Researcher: This site on a Streptomyces flavin reductase family protein mixes strands and loops, with acidic side chains beside greasy ones. A binder has to cover the greasy parts without leaving charges or backbone groups buried and unpaired. We start from a 71-residue minibinder.

Target: MERLTEAVAPAAFREVLGRFASGITVVASVDADGGPVGLACQSFASLSLDPPLVMLCVGKTSTSWPRVADTGRFTVSVLAEEQREVCAALGGRGGDKFEGVGWTVSEHGTVRIDGALATVDCALHSVQEAGDHLVVTGEVLDLAARPGGTPLLYFGSAYAAGDF

Starting binder: MYYIIKLPNGVKVKVKASGYSKNKVNYKQAFEVNGIKYLKLVQERKEYLLVIFRYKIDGKRQFETYRIPLK

In silico complex, binder last:
């Protein structure tokens, strides 16, 4: 008789889950002082057509997410392949994350990243705890896609680009 | 010259009609009226002035967006 008592190791979890390629997004809004605030986010998906919902996952330790959530609205910007530096800037800690990052205020009072492949303007819909992350849903207020371009991809714990 | 915008709660706000740069958030201002704090965002677009107000009433977030045509 054999008893299975071992938990999934974090290294094995990351190794296996890294086989699912993803895009990369920036989730951003206008902070209380009128400046930009945001974070890089890999866990993003469409959720519902009626009502129009998207979902994203953010770490509970994020210091930027509470500031975005406090505004009640945010834009999800799907990064283009040439925007690795934007991802690096928004994924860092401390300093002015938006220094050198082009951005525009949307008509819904949120921050869109200039040059993004697509933008999805959202009202905060729900937040639920799930382990070490929050599951966030957003109700889509507006959206746009740029003509052309290819996405910034993440695969095997590395940046990648597709042939489209 | 100024535009006057009347918000749904009755507050009237002046907005400069011109003099904005083409930078991102061209004009941002925090102000307070009757104990309510407002954030005013202004951006000159090609055909209109975009003006956004963000404030709270009884803990609920309010967003008001105005498009003022440029002549």
């Amino acid at each position: 008789m054999e008893r299975l008592t071992e938990a999934v190791a974090p290294a094995a979890f990351r190794e296996v889950l890294g086989r699912f390629a993803s895009g990369i997004t920036v989730v951003a809004s206008v902070d209380a002082d009128g400046g930009p605030v945001g974070l890089a986010c890999q866990s993003f998906a469409s959720l519902s057509l009626d009502p129009p919902l998207v979902m994203l996952c953010v770490g509970k330790t994020s210091t930027s997410w509470p500031r975005v959530a406090d505004t009640g609205r945010f834009t999800v910007s799907v990064l283009a392949e040439e925007q690795r530096e934007v991802c690096a800037a928004l994924g860092g800690r401390g300093g002015d994350k938006f220094e050198g990052v082009g951005w525009t205020v949307s008509e819904h009072g949120t921050v869109r990243i200039d040059g993004a492949l697509a933008t999805v303007d959202c009202a905060l819909h729900s937040v639920q705890e799930a382990g070490d992350h929050l599951v966030v849903t957003g109700e889509v207020l507006d959206l746009a896609a740029r003509p052309g371009g290819t996405p910034l991809l993440y695969f095997g714990s590395a940046y990648a680009a597709g042939d489209f | 010259m100024y535009y006057i915008i009347k918000l749904p709660n009755g507050v009237k706000v002046k907005v400069k009609a011109s003099g904005y740069s083409k930078n991102k958030v061209n004009y941002k201002q925090a102000f307070e009226v009757n104990g309510i704090k407002y954030l005013k965002l202004v951006q000159e677009r090609k055909e209109y002035l975009l003006v956004i107000f963000r404030y709270k009433i009884d803990g609920k977030r309010q967003f008001e967006t105005y498009r003022i045509p440029l002549k």

Modeller: All structures and outcomes here are computed predictions, and real binding may differ. The binder begins with its strands across the target's V30 to G34, D70 to R73 and V105 to G109. Each mutant is compared with the best design so far, the parent sequence.

Researcher: What does R67A do, in the binder's sixth strand?

Modeller: It is predicted to be damaging. The arginine forms a salt bridge with target E107, and with alanine there the binder cannot be placed reliably. A methyl group offers a carboxylate neither charge nor hydrogen bonds, so that pairing probably helps anchor the complex.

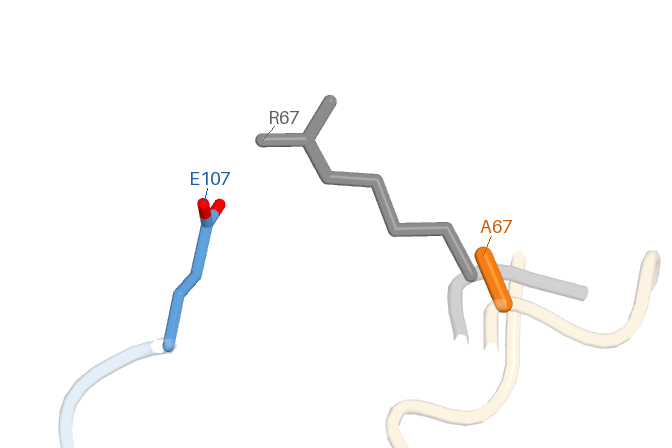
R67A beside target E107, with the old side chain gray, the new one orange and target residues blue. These views use one predicted model apiece and draw its polar contacts as dashes; a bond that most other predictions lack is treated as absent in the text.

Researcher: And K24P/R61Y/E64D?

Modeller: This mutant is superior by the score and becomes the parent sequence. In a binder loop, P24 rests against target W103 and V105, where lysine had no lasting contact. Y61 gives up arginine's salt bridge to target D70 but hydrogen bonds to that residue and lies against it and T71. Position 64 stays off the interface, while binder F63 gains contact with target G109. Added nonpolar contact may help, though no one swap can take the credit.

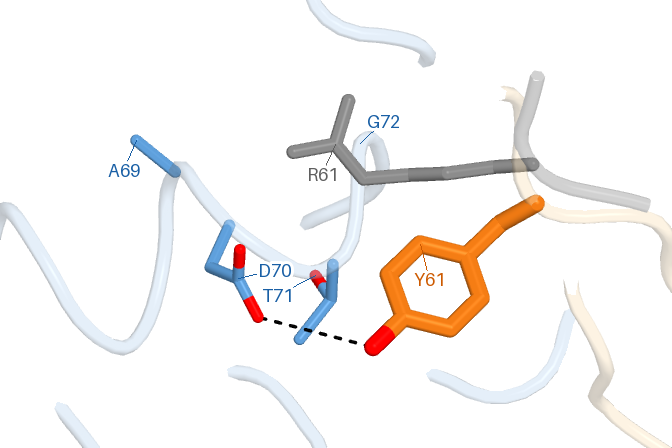
R61Y with target A69, D70, T71 and G72.

Researcher: How about Y48E/R54F/F63I?

Modeller: The trio is predicted to be severely damaging, and no dependable complex emerges. In the parent sequence, Y48 hydrogen bonds to target E107, R54 to the backbone of target V30 and D31, and F63 covers target R73 and G109. Glutamate could repel E107, phenylalanine's ring cannot donate those bonds, and isoleucine lacks a flat face. Any of these might be responsible.

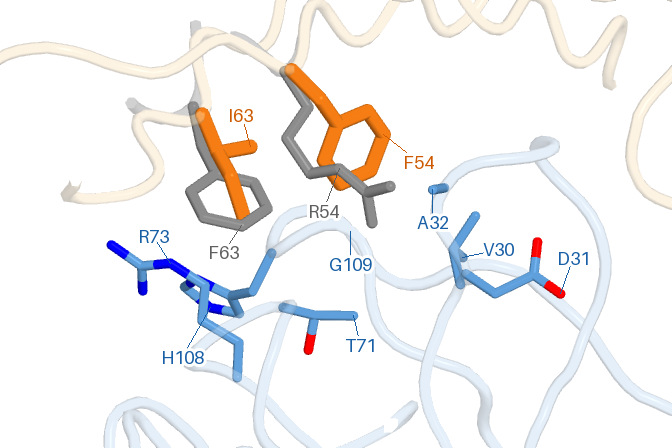
R54F and F63I with target V30, D31, A32, T71, R73, H108 and G109.

Researcher: What happens with P24I alone?

Modeller: It is inferior by the score. Proline sits against target W103 and V105, whereas isoleucine only grazes W103. Being hydrophobic is evidently not enough here; proline's compact ring, or its restraint on the loop, may be what suits this patch.

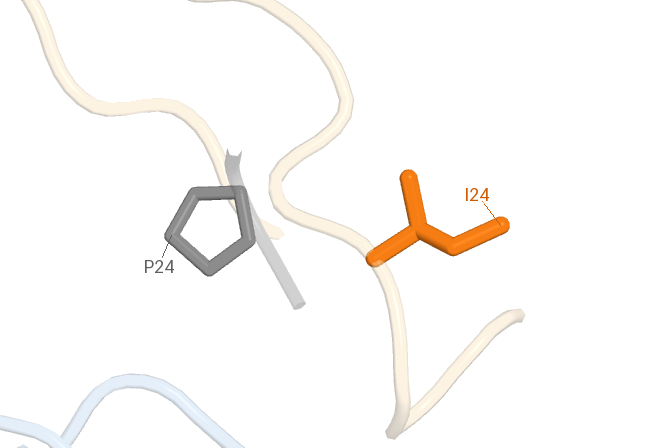
P24I, with the old binder laid onto the new pose and no target residue near enough to draw.

Researcher: And Q43N, in the fourth strand?

Modeller: That swap is predicted to be tolerated, with essentially no change, so the parent sequence stays. Glutamine skims target T104 and V105, and the shorter amide settles against V105. Binder T65 gains contact with target E107 while P24 loses V105, so the differences may cancel.

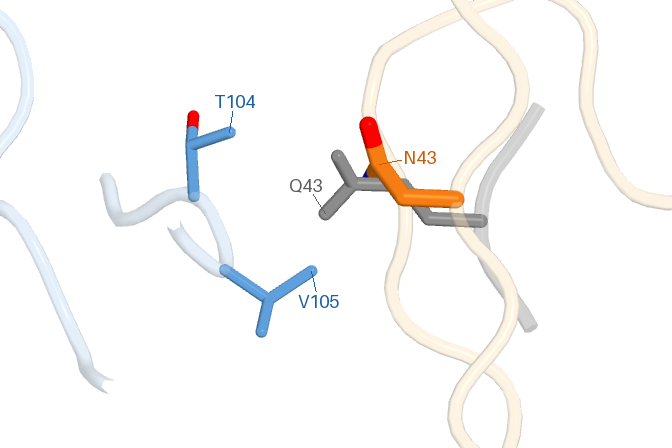
Q43N with target T104 and V105.

Researcher: What of R45N/L50F/I52T?

Modeller: By the score it is far inferior, with no trustworthy placement. Binder R45 had bonded to the backbone of target V105 and paired with E107, L50 lay against E107, and I52 brushed V105 through E107 and G109. Losing the arginine's reach and charge, adding bulk and introducing a hydroxyl could each disturb this stretch.

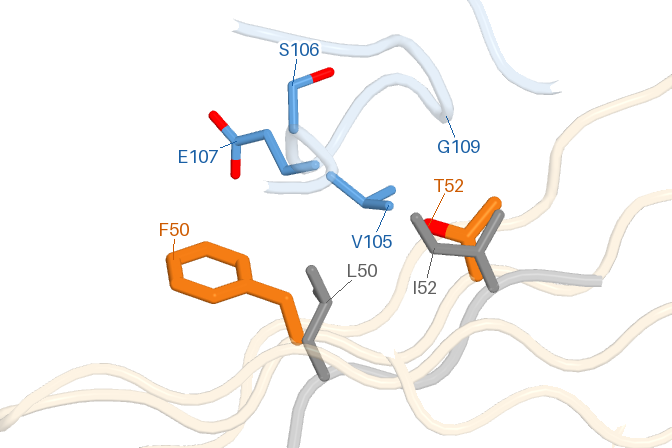
I52T and L50F with target V105, S106, E107 and G109.

Researcher: Where does A17P/N23K/V25S come out?

Modeller: These loop swaps are predicted to be damaging. Binder N23 leans on target W103, and lysine does not keep that contact. Positions 17 and 25 have no stable target partner before or after. The lost tryptophan contact is a plausible cause, but so is an altered loop shape.

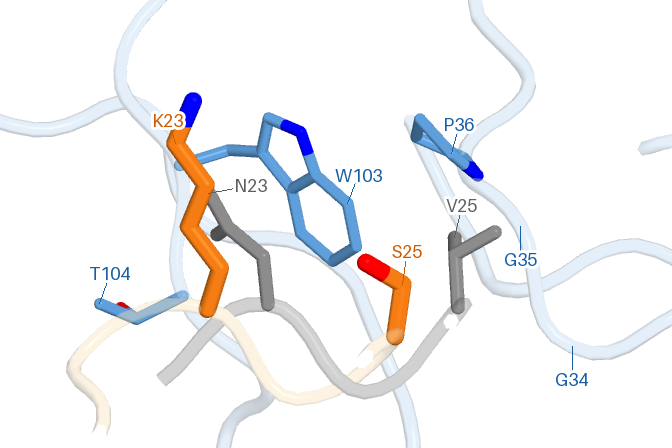
N23K and V25S with target G34, G35, P36, W103 and T104.

Researcher: And K28N/R45M/I52N?

Modeller: Far inferior by the score, and the binder's position becomes uncertain. K28, in its third strand, had touched target D33. Methionine cannot reproduce R45's bonds to target V105 and E107, and asparagine makes position 52 polar. Both mutants so far that remove R45 also put a polar group at 52, so those effects cannot be separated.

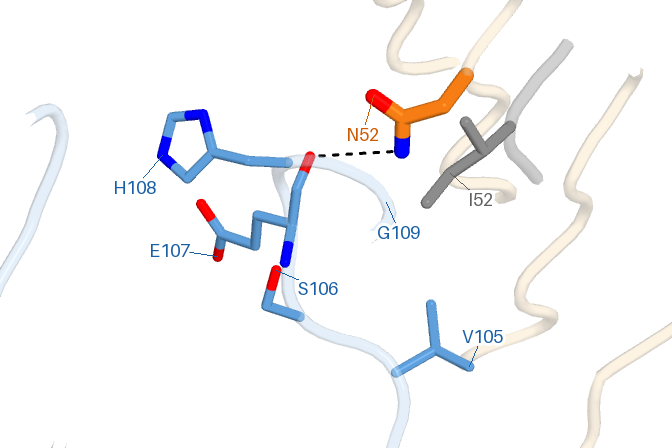
I52N with target V105, S106, E107, H108 and G109.

Researcher: How does P24M/R54E/K56R fare?

Modeller: It is predicted to be very damaging, leaving no credible binding arrangement. The binder loses the proline that meets target W103 and V105. Glutamate at 54 cannot donate arginine's hydrogen bonds to the backbone of target V30 and D31, and brings negative charge to an acidic region. K56R is conservative, at a position only just reaching target D70, so I suspect the other swaps more.

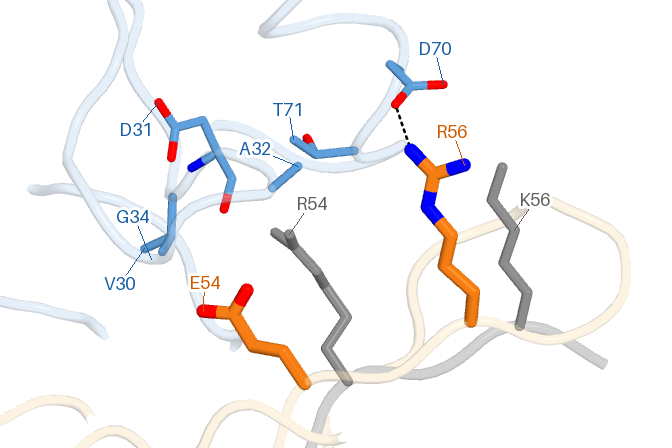
R54E and K56R with target V30, D31, A32, G34, D70 and T71.

Researcher: What about V42M/Q43N/I52V?

Modeller: The combination is predicted to be advantageous, and it is carried forward as the parent sequence. V52 fits against target E107, where isoleucine made only glancing contacts. N43 meets target T104, and position 42 remains off the interface. Binder L41 gains target V105 and T65 gains E107, although Y61 no longer lies against D70. Q43N alone was neutral, so the benefit probably needs at least one of the others, perhaps the smaller valine letting the strands settle.

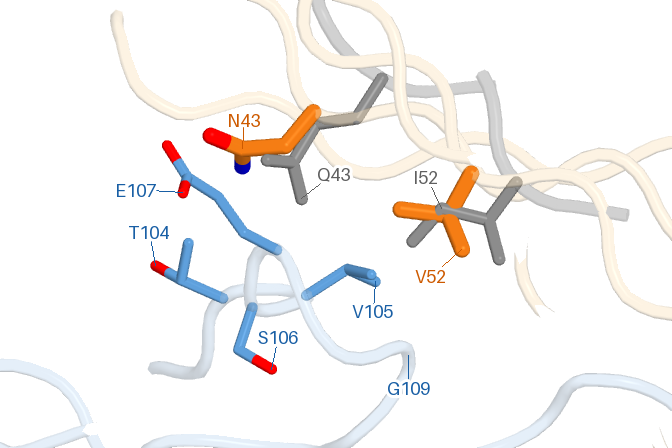
I52V and Q43N with target T104, V105, S106, E107 and G109.

Researcher: And S18E, in a binder loop?

Modeller: The score rates it superior, so E18 joins the parent sequence. Neither serine nor glutamate holds a target contact, and binder N43 loosens from target T104. The contacts do not explain this gain.

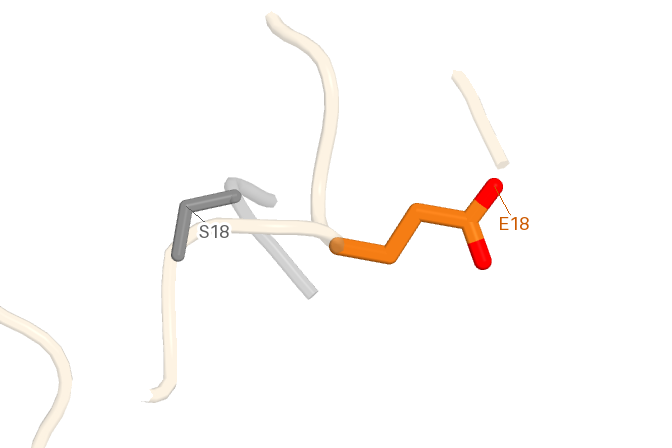
S18E, with the old binder laid onto the new pose and no target residue close enough to show.

Researcher: What comes of N26F/L41T/F63Y?

Modeller: Heavy damage is predicted, with no convincing complex. By now binder N26 hydrogen bonds to the backbone of target W103 and V105, which a phenylalanine side chain cannot do. L41 covers target V30 and V105, and threonine is smaller and more polar. Tyrosine adds a hydroxyl to the ring facing target R73 and G109. The blame could lie with any of them.

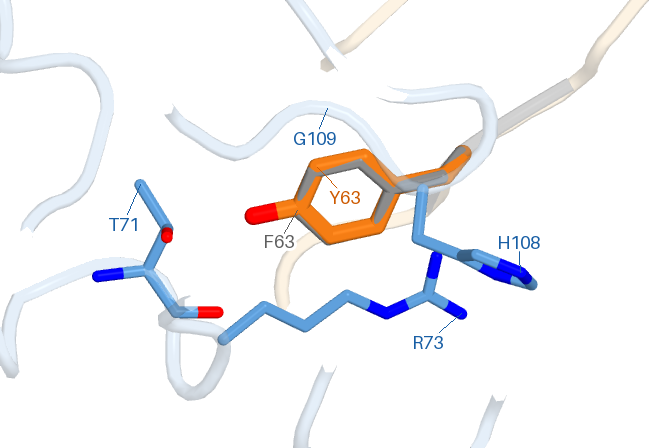
F63Y, with the mutant laid onto the earlier design's pose, beside target T71, R73, H108 and G109.

Researcher: And M1K/V25A/E44L?

Modeller: This one is predicted to be advantageous and replaces the parent sequence. None of these positions holds on to the target, before or after. Elsewhere, binder Y48 regains its hydrogen bond to target E107, while N26 loses touch with T104. The effect is presumably indirect, perhaps through the binder's own fold, and cannot be assigned to one swap.

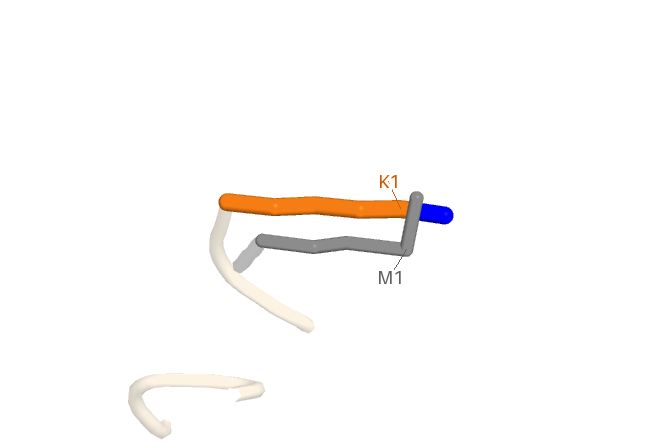
M1K, with no target residue near enough to draw.

Researcher: What does K28P do?

Modeller: It comes out inferior by the score. Lysine hydrogen bonds to the backbone of target D33 and rests on G34; proline keeps neither contact. Nearby, binder N26 loses its hold on target W103 and V105. New bonds from binder N43 to V105 and R45 to E107 apparently do not compensate. Proline lacks a backbone NH and may distort this strand.

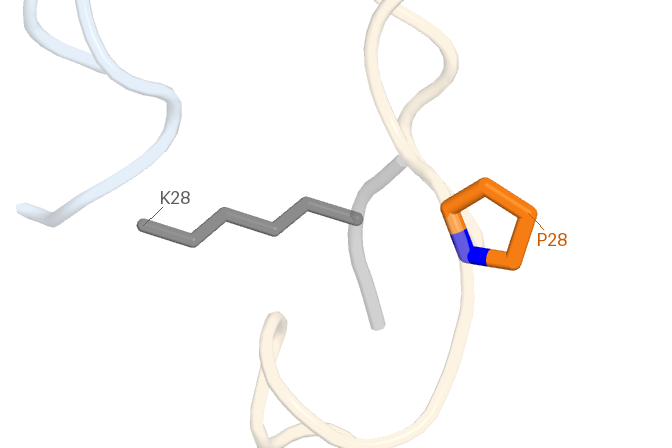
K28P, with the old binder laid onto the new pose and no target residue within drawing range.

Researcher: How about K28T/N43D/R54K?

Modeller: It is predicted to be strongly damaging, although each new residue touches the target. T28 bonds to the backbone of target G34 instead of D33, D43 lies against T104, and K54 retains arginine's contacts with V30, D31 and T71. However, binder N26 again loses its backbone bonds to target W103 and V105. That loss may matter, as may the added negative charge at 43.

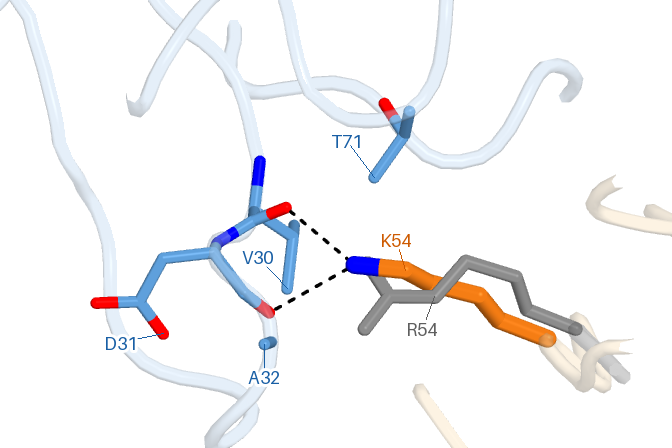
R54K with target V30, D31, A32 and T71.

Researcher: And V52H/Y61A/F63W?

Modeller: The score puts it far below the parent sequence, markedly inferior. H52 meets target H108 and G109 instead of E107, and A61 loses tyrosine's hydrogen bond to D70. W63 keeps target R73 and G109 and adds a backbone bond to T71. The whole binder shifts, bringing its L39 to target A32 and K56 to D70 but pulling N26 off W103 and V105. The larger rings may force that move.

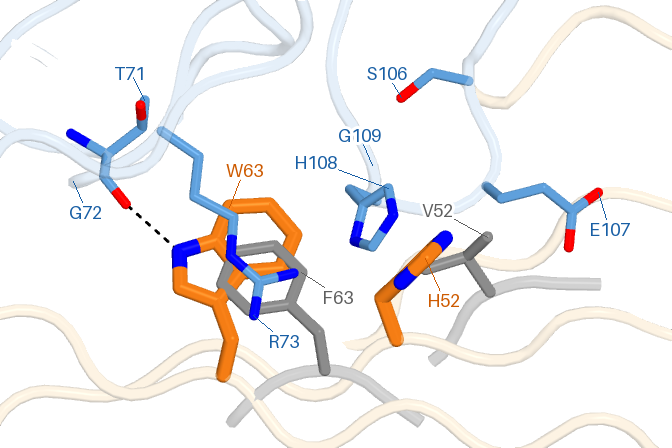
F63W and V52H with target T71, G72, R73, S106, E107, H108 and G109.

Researcher: Which design is best overall?

Modeller: The one carrying K24P/R61Y/E64D, V42M/Q43N/I52V, S18E and M1K/V25A/E44L. It is far superior to the start by the score, and its interface is predicted with confidence.

Final binder: KYYIIKLPNGVKVKVKAEGYSKNPANYKQAFEVNGIKYLKLMNLRKEYLLVVFRYKIDGKYQFDTYRIPLK

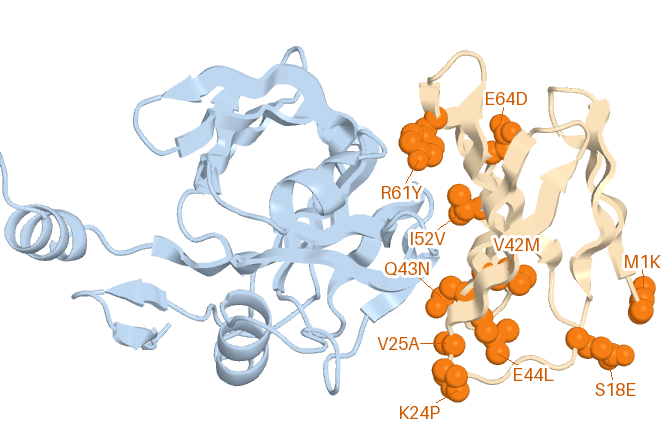
The final complex, with the target pale blue, the binder pale orange and side chains that differ from the start as orange spheres.

Researcher: So what does this target want from a binder?

Modeller: The predictions favor surrounding target E107 with a positive charge at binder position 67, hydrogen bonds from Y48 and T65, and modest aliphatic side chains at 50 and 52. They also favor polar partners for exposed target backbone: binder N26 for W103 and V105, K28 for D33, R45 for V105, and R54 for V30 and D31. Binder L39 and L41 cover target G34, V30 and V105, while the rings of Y61 and F63 lie along target D70, T71, R73 and G109.

Single swaps argue for keeping R67, avoiding proline at 28, and preferring proline to isoleucine at 24, although P24 is not among the final contacts. Combined swaps suggest, less firmly, avoiding polar or bulky residues at 52, replacements for F63, and the loss of donors at 26, 45 and 54. In these predictions, new contacts do not pay off when N26 loses its bonds to the target's backbone.